# Designing a minibinder against a bacterial DUF3806 protein

The target is a bacterial DUF3806 domain-containing protein, possibly a single domain of it.

Target sequence: MVADAKTSAAWIAEALTQSGYKADFSMASLTEIDRFFDEQSANGRAIPSGLLGEQLGSRLFAIGSYVGETLLRHRTGAWVGDDADPQGEINISIRFQKGDTIWPVQRVMRRYQNGREDGLAAYGAAVVSGELG

Starting binder, 71 residues: MEALELARALIAQHSDEELEEIKAILRRYVRGEAPLDLTFDGEPVELTPAEADFVVEIVKYLLEKRRAARQ

The two are predicted to dock like this:
Amino acid sequence: MVADAKTSAAWIAEALTQSGYKADFSMASLTEIDRFFDEQSANGRAIPSGLLGEQLGSRLFAIGSYVGETLLRHRTGAWVGDDADPQGEINISIRFQKGDTIWPVQRVMRRYQNGREDGLAAYGAAVVSGELG
Amino acid sequence: MEALELARALIAQHSDEELEEIKAILRRYVRGEAPLDLTFDGEPVELTPAEADFVVEIVKYLLEKRRAARQ
Repeated sequence: MVADAKTSAAWIAEALTQSGYKADFSMASLTEIDRFFDEQSANGRAIPSGLLGEQLGSRLFAIGSYVGETLLRHRTGAWVGDDADPQGEINISIRFQKGDTIWPVQRVMRRYQNGREDGLAAYGAAVVSGELG
Repeated sequence: MEALELARALIAQHSDEELEEIKAILRRYVRGEAPLDLTFDGEPVELTPAEADFVVEIVKYLLEKRRAARQ
């Protein structure tokens, strides 16, 4: 589960970059991920023939893992997962050194469903500052 | 109930066979072939077609991961 997050993040970063969304694991790249969702989805639906038109669940997991890996490069923490969790990879989390926990896969799923009110650039800034409650 | 939270709850509370049946119900609704005939915790489930489609995709993904993990 945790090893899958790192592998998926690397894979999707390459795919996003090849598709014109610069996914270089910088904090600024979270704006690129927001642009990706703006262009590839609308009103909780994938654009047909777009990059989310197939394999939506695995691609949302991979993008969530990318967001998590980006944040781990800017704030000390580690992935936490439980292979016995019946909800599986949806519940994979990051625990930071200060003891707070985030669920970047779930945040990305909400970004897909809800649009800019669950934006990823603002989320990342709040997580790195330690202000996300 | 938010669609992600419903998907999480359905996944936690149902067998793989039951999840296949729930997915089929949701797919018929998404396609406009039937009304949404699904209850959860004794209450009718209310989802837009976009929300139902999302739940289908999440359930499909988790079922695939569960089956792969058993092999």

The site spans helices and loops of the target. It offers nonpolar side chains such as Leu56, Ile90 and Met109, polar ones such as Gln87, Tyr112 and Gln113, and the charges of Arg45, Glu89 and Arg110. The binder meets it mainly with its first and third helices. All the structures and binding outcomes here are computed predictions, not measured results. Each variant is made from the running best and ranked against it computationally.

1. What happens when the starting binder takes E2D, R8M and R31N together? The variant ranks higher and becomes the running best. In the first helix, Met8 gives up the side-chain hydrogen bonds that Arg8 makes to the target's Gln87 and Asn91. It keeps a backbone hydrogen bond to Gln87, still rests against Gln87 and Ile90, and adds Gln106. The binder's Asp2 preserves a salt bridge to the target's Arg110, while position 31, in the second helix, has no lasting contact. Methionine may suit this partly nonpolar patch, but no single change can take the credit.

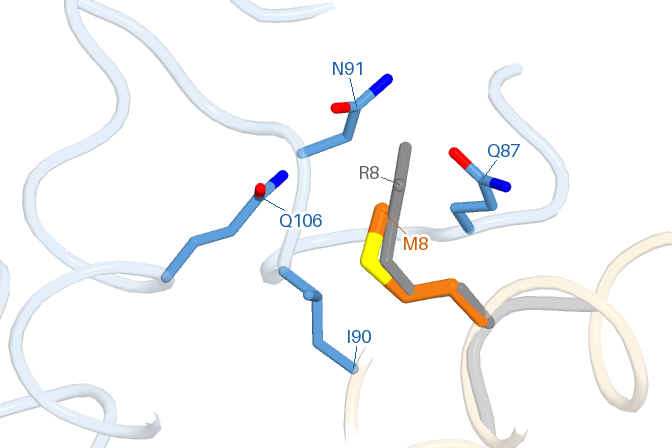
R8M is shown with the old side chain in gray, the new one in orange, and the target's Gln87, Ile90, Asn91 and Gln106 in blue. Only one of the repeated predictions is pictured each time, with dashes for its possible hydrogen bonds; the text follows the consensus of the predictions, so the two can differ.

2. How does D2N fare, in the binder's opening loop? It ranks lower, so Asp2 stays. The neutral amide loses the salt bridge to the target's Arg110 and finds no stable partner. The binder's Glu5 loses its own bridge to that arginine, and Leu4 no longer lies against it. These losses accompany the drop, but they do not establish its cause.

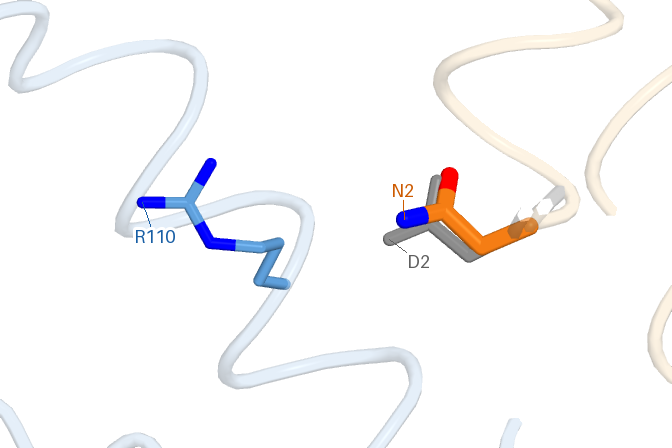
D2N is shown beside the target's Arg110.

3. What about reversing a charge in the third helix with E57R? This ranks higher and is carried forward. Glu57 only leans on the target's Leu56, whereas Arg57 keeps that contact and hydrogen-bonds to the backbone of the target's Leu52 and Gly53. A loop's carbonyl oxygens accept hydrogen bonds, which arginine can donate and glutamate cannot, and that probably explains the gain. Other contacts shift too: the binder's Leu4 trades the target's Arg110 for Ile90, and its Asp53 settles against the target's Arg45.

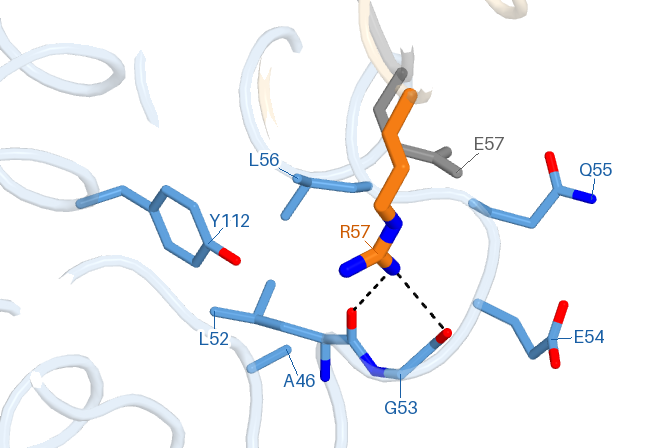
E57R is shown with target residues including Leu52, Gly53 and Leu56.

4. Where does L4A, in the first helix, leave the design? Lower in rank, and the change is dropped. Leu4 fits against the target's Ile90, Gln106 and Met109, while alanine only grazes Met109. The binder's Glu5 also loses its bridge to the target's Arg110, although Tyr61 gains a hydrogen bond to the target's Glu89. A methyl group is probably too small to cover the surface that leucine buries.

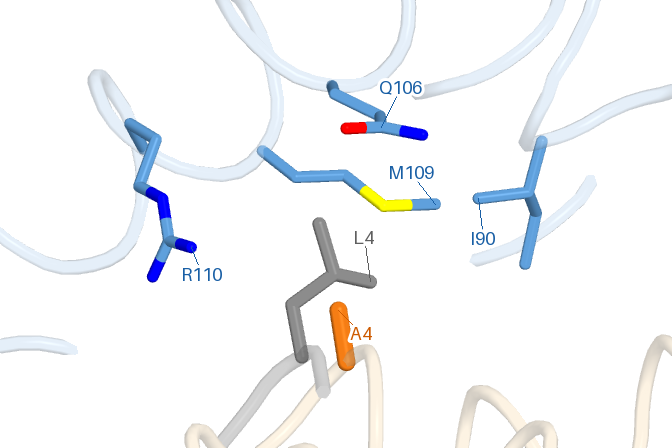
L4A is shown among the target's Ile90, Gln106, Met109 and Arg110.

5. What does A50I do in the third helix? The variant ranks far lower, and Ala50 remains. Alanine sits against the target's Arg45, and isoleucine touches Gly44 as well. However, the binder's Asp53 loses its packing and salt bridge with Arg45, and its Phe54 leaves the target's Met109. A bulky, branched residue may keep the helix from seating closely against this loop, at a cost to its neighbours.

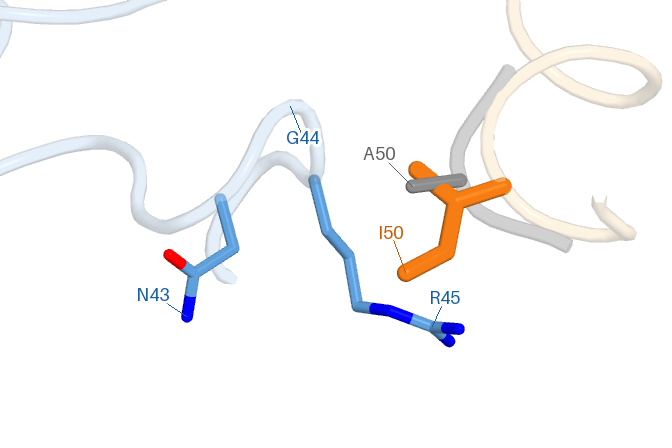
A50I is shown with the target's Asn43, Gly44 and Arg45.

6. One turn along the same helix, how does F54L compare? It ranks far below the running best and is set aside. Phe54 contacts the target's Met109, Tyr112 and Gln113, while leucine keeps only Tyr112 and Gln113. The binder's Arg57 also loses its hydrogen bond to the target's Leu52. Since both side chains are nonpolar, the size and flat shape of the ring are likely what matter.

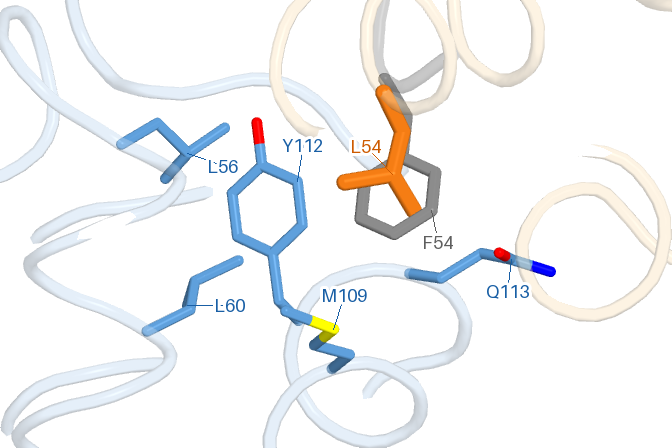
F54L is shown among the target's Leu56, Leu60, Met109, Tyr112 and Gln113.

7. What comes of combining D2E, A12Y and K65L? The rank is about the same, and none is kept. Glu2 bridges to the target's Arg110 as Asp2 does, though the binder's Glu5 loses its bridge. In the first helix, Tyr12 only brushes the target's Gln87, like the alanine before it. In the third, Leu65 still lies against the target's Glu89 but lacks lysine's salt bridge. That charge pair may be dispensable, unless the changes offset one another.

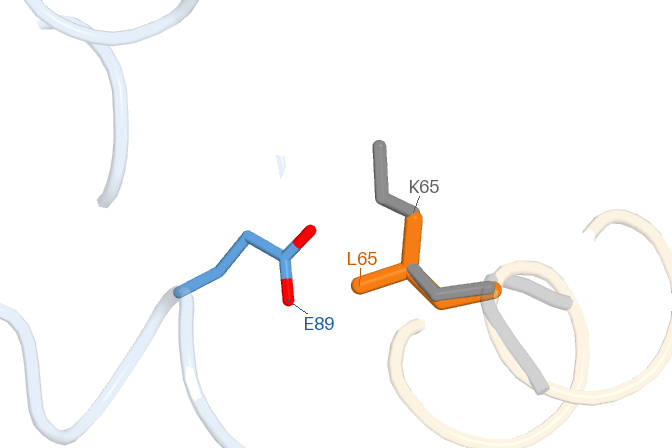
K65L is shown beside the target's Glu89.

8. And if L4A, I58V and L62G arrive together? The design ranks far lower and is discarded. In the running best, Leu4 meets the target's Ile90, Gln106 and Met109, while Ile58 and Leu62 in the third helix cover the target's Met109 and Ile90, respectively. The variant cannot be placed on the target with confidence, so its contacts are unknown. Lost nonpolar bulk is a plausible cause, and glycine may also loosen the helix, but the shares cannot be separated.

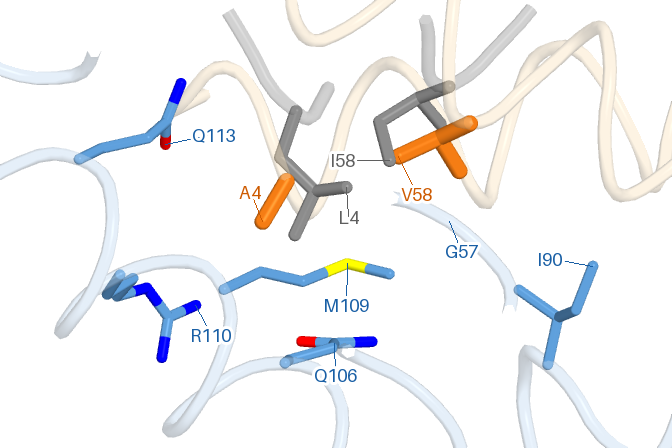
L4A and I58V are shown with target residues including Ile90, Gln106 and Met109.

9. What is the effect of adding a hydroxyl through F54Y? A far lower rank, so phenylalanine stays. Tyr54 retains the target's Tyr112 and Gln113, but replaces packing against Met109 with a hydrogen bond to its backbone. The binder's Ile58 loses Met109 as well. Making room for the hydroxyl, and stripping it of water, may cost more than the new bond returns.

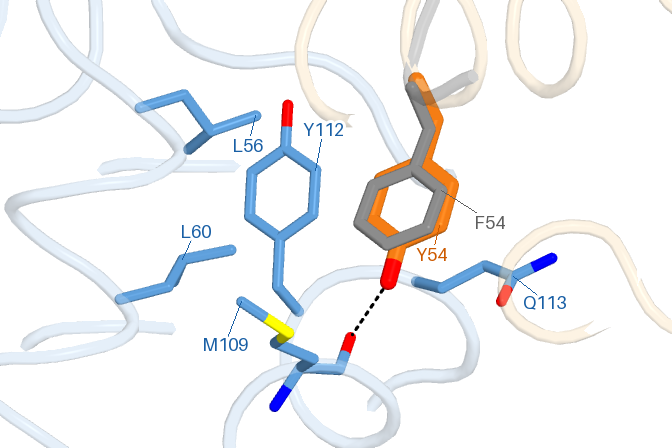
F54Y is shown among the target's Leu56, Leu60, Met109, Tyr112 and Gln113.

10. Back in the opening loop, how does D2S turn out? It ranks about level, and Asp2 is retained. Serine has no lasting contact, and the salt bridges from the binder's positions 2 and 5 to the target's Arg110 disappear. D2N loses these same bridges and ranks lower, so their loss alone seems a poor explanation. The variants come from different running bests, and the contacts leave the difference unresolved.

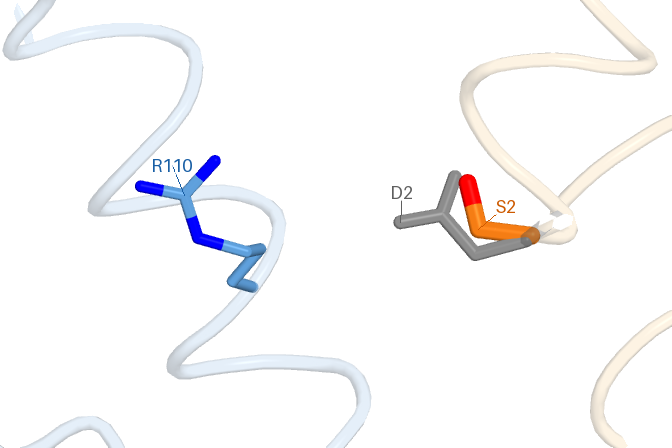
D2S is shown beside the target's Arg110.

11. What happens with F54V? This variant ranks far lower and is not kept. Valine touches the target's Gly44 and Tyr112 but gives up Met109 and Gln113, and the binder's Asp53 loses its salt bridge to the target's Arg45. Taken with leucine and tyrosine, this suggests a spot that prefers a large, flat ring without a polar tip.

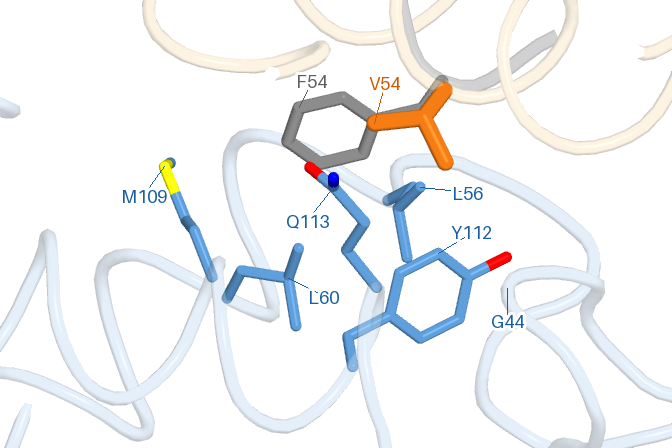
F54V is shown with target residues including Gly44, Met109, Tyr112 and Gln113.

12. How does the third helix respond to E51P? The rank hardly moves, and the running best stands. Neither glutamate nor proline keeps up a contact with the target here. Position 51 lies in the helix's first turn, where a backbone NH is not needed for helical hydrogen bonding, which may be why proline is tolerated.

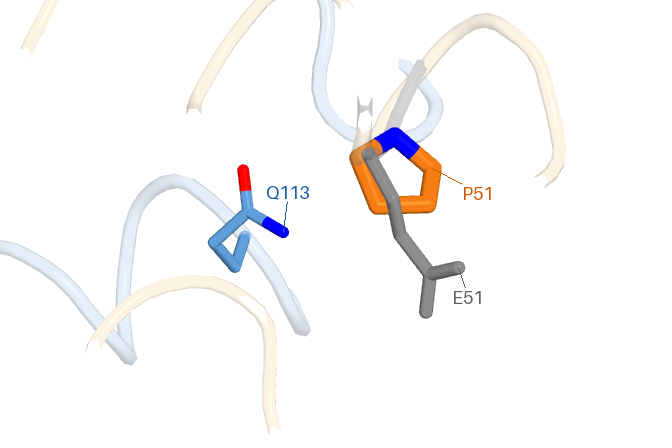
E51P is shown with the target's Gln113.

13. What about P49E, at the start of that helix? It ranks roughly even, so Pro49 stays. Either residue only skims the target's Arg45, and glutamate forms no salt bridge with it despite the opposite charge. Farther along, the binder's Lys65 loses its bridge to the target's Glu89, another hint that this pair contributes little.

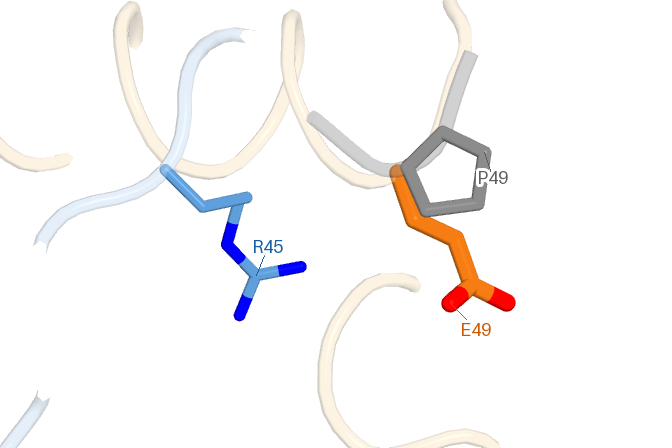
P49E is shown beside the target's Arg45.

14. Where does I11A, in the first helix, place the design? It ranks higher and becomes the running best. Ile11 presses on the target's Gln87, which alanine scarcely reaches. Meanwhile, the binder's Tyr61 gains a hydrogen bond to the target's Glu89 and packing against Ile90, and the binder's Leu62 now meets Gln87. The smaller residue may let the third helix settle more closely. The gain comes even though Leu4 loses the target's Ile90 and Phe54 loses the target's Met109, so that last contact is unlikely to be the whole value of phenylalanine.

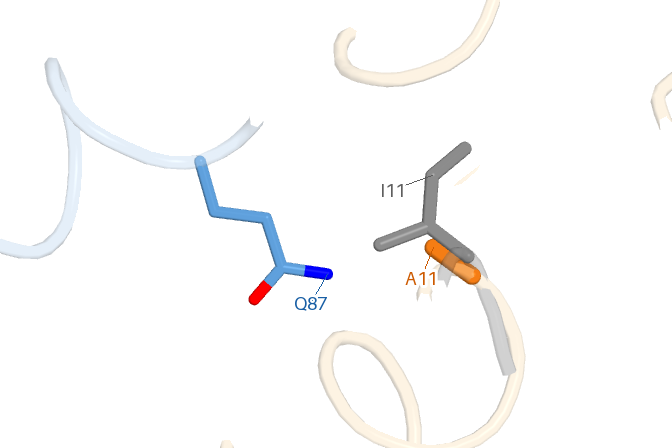
I11A is shown beside the target's Gln87.

15. What does A3M bring, at the start of the first helix? Much the same rank, and the change is not adopted. Alanine is barely within reach of the target's Gln113, whereas methionine lies against it, and the binder's Leu4 regains the target's Ile90. Laying a flexible nonpolar chain on a polar residue may gain too little to register.

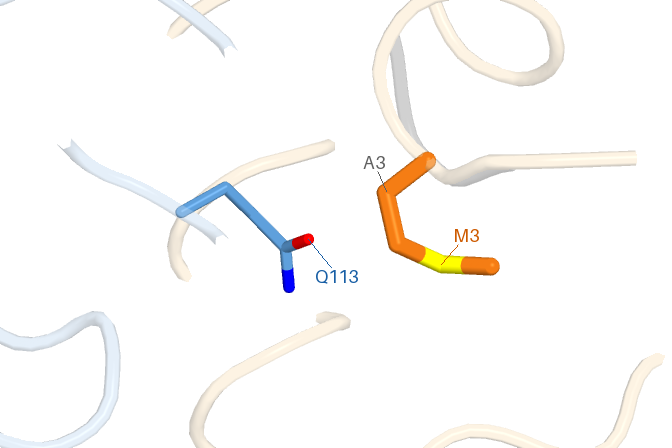
A3M is shown beside the target's Gln113.

16. How does R57P fare, within the third helix? It ranks far lower, so Arg57 stays. Proline still touches the target's Leu56 but cannot make arginine's hydrogen bonds to the backbone of Leu52 and Gly53. Glutamate lacks those bonds too, so the size of this drop probably also reflects the strain of a proline in mid-helix.

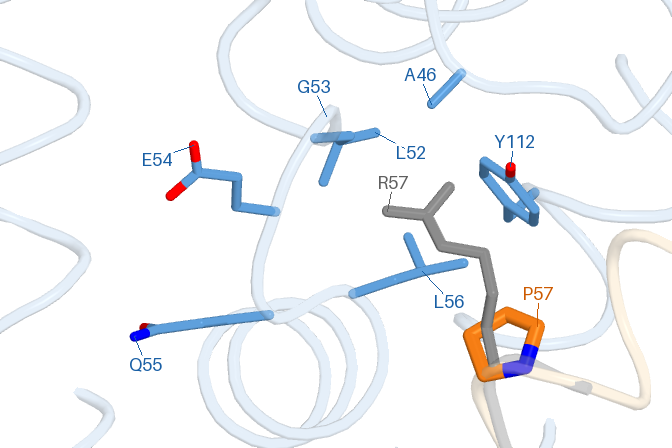
R57P is shown with target residues including Leu52, Gly53 and Leu56.

17. What follows from the charge reversal E51K, early in the third helix? The variant ranks about the same, and Glu51 remains. Glutamate lightly touches the target's Gln113, and lysine makes similarly faint contact with Gln113 and Asn114. As with proline, the result suggests a position too peripheral for its side chain to matter much.

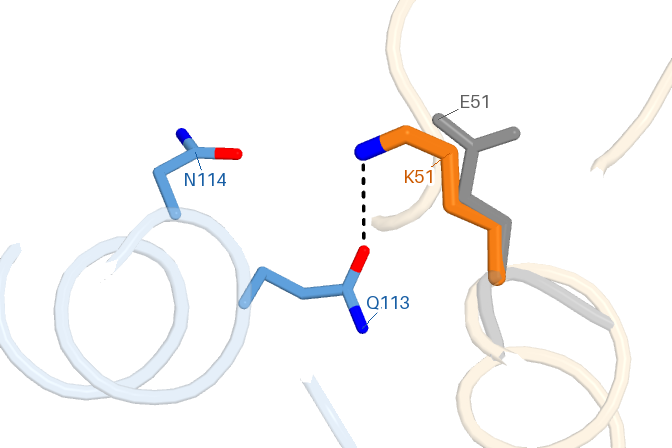
E51K is shown with the target's Gln113 and Asn114.

The best design overall is variant 14, which carries E2D, R8M, I11A, R31N and E57R. It ranks far higher than the starting binder, and its interface is predicted with confidence.

Final sequence: MDALELAMALAAQHSDEELEEIKAILRRYVNGEAPLDLTFDGEPVELTPAEADFVVRIVKYLLEKRRAARQ

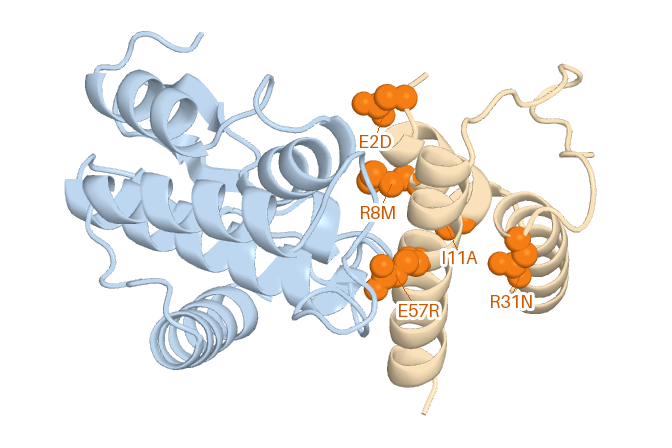
The whole final complex is shown with the target in pale blue, the binder in pale orange, and the side chains that differ from the start as orange spheres.

So what does this target want from a binder? Along the third helix, the predictions favor phenylalanine at 54, against the target's Tyr112 and Gln113, and arginine at 57, donating hydrogen bonds to the target's loop at Leu52 and Gly53. They favor a small residue at 50, where the binder passes the target's Gly44 and Arg45 and its own Asp53 pairs with that arginine. The binder's Ile58, Tyr61 and Leu62 complete this face over the target's Met109, Ile90 and Glu89, although none is tested alone.

In the first helix, the predictions favor leucine at 4, against the target's Gln106 and Met109, and alanine over isoleucine at 11. Methionine at 8 fits beside the target's Gln87 and Ile90, with support only from a combined change. Binder positions 3, 49 and 51 tolerate the replacements tried, and the evidence for needing salt bridges to the target's Arg110 or Glu89 is mixed or weak.

For predicted binding, the things to avoid are bulk at binder position 50, a smaller or hydroxyl-bearing residue at 54, proline at 57, asparagine at 2, and trimming Leu4, whether alone or together with Ile58 and Leu62.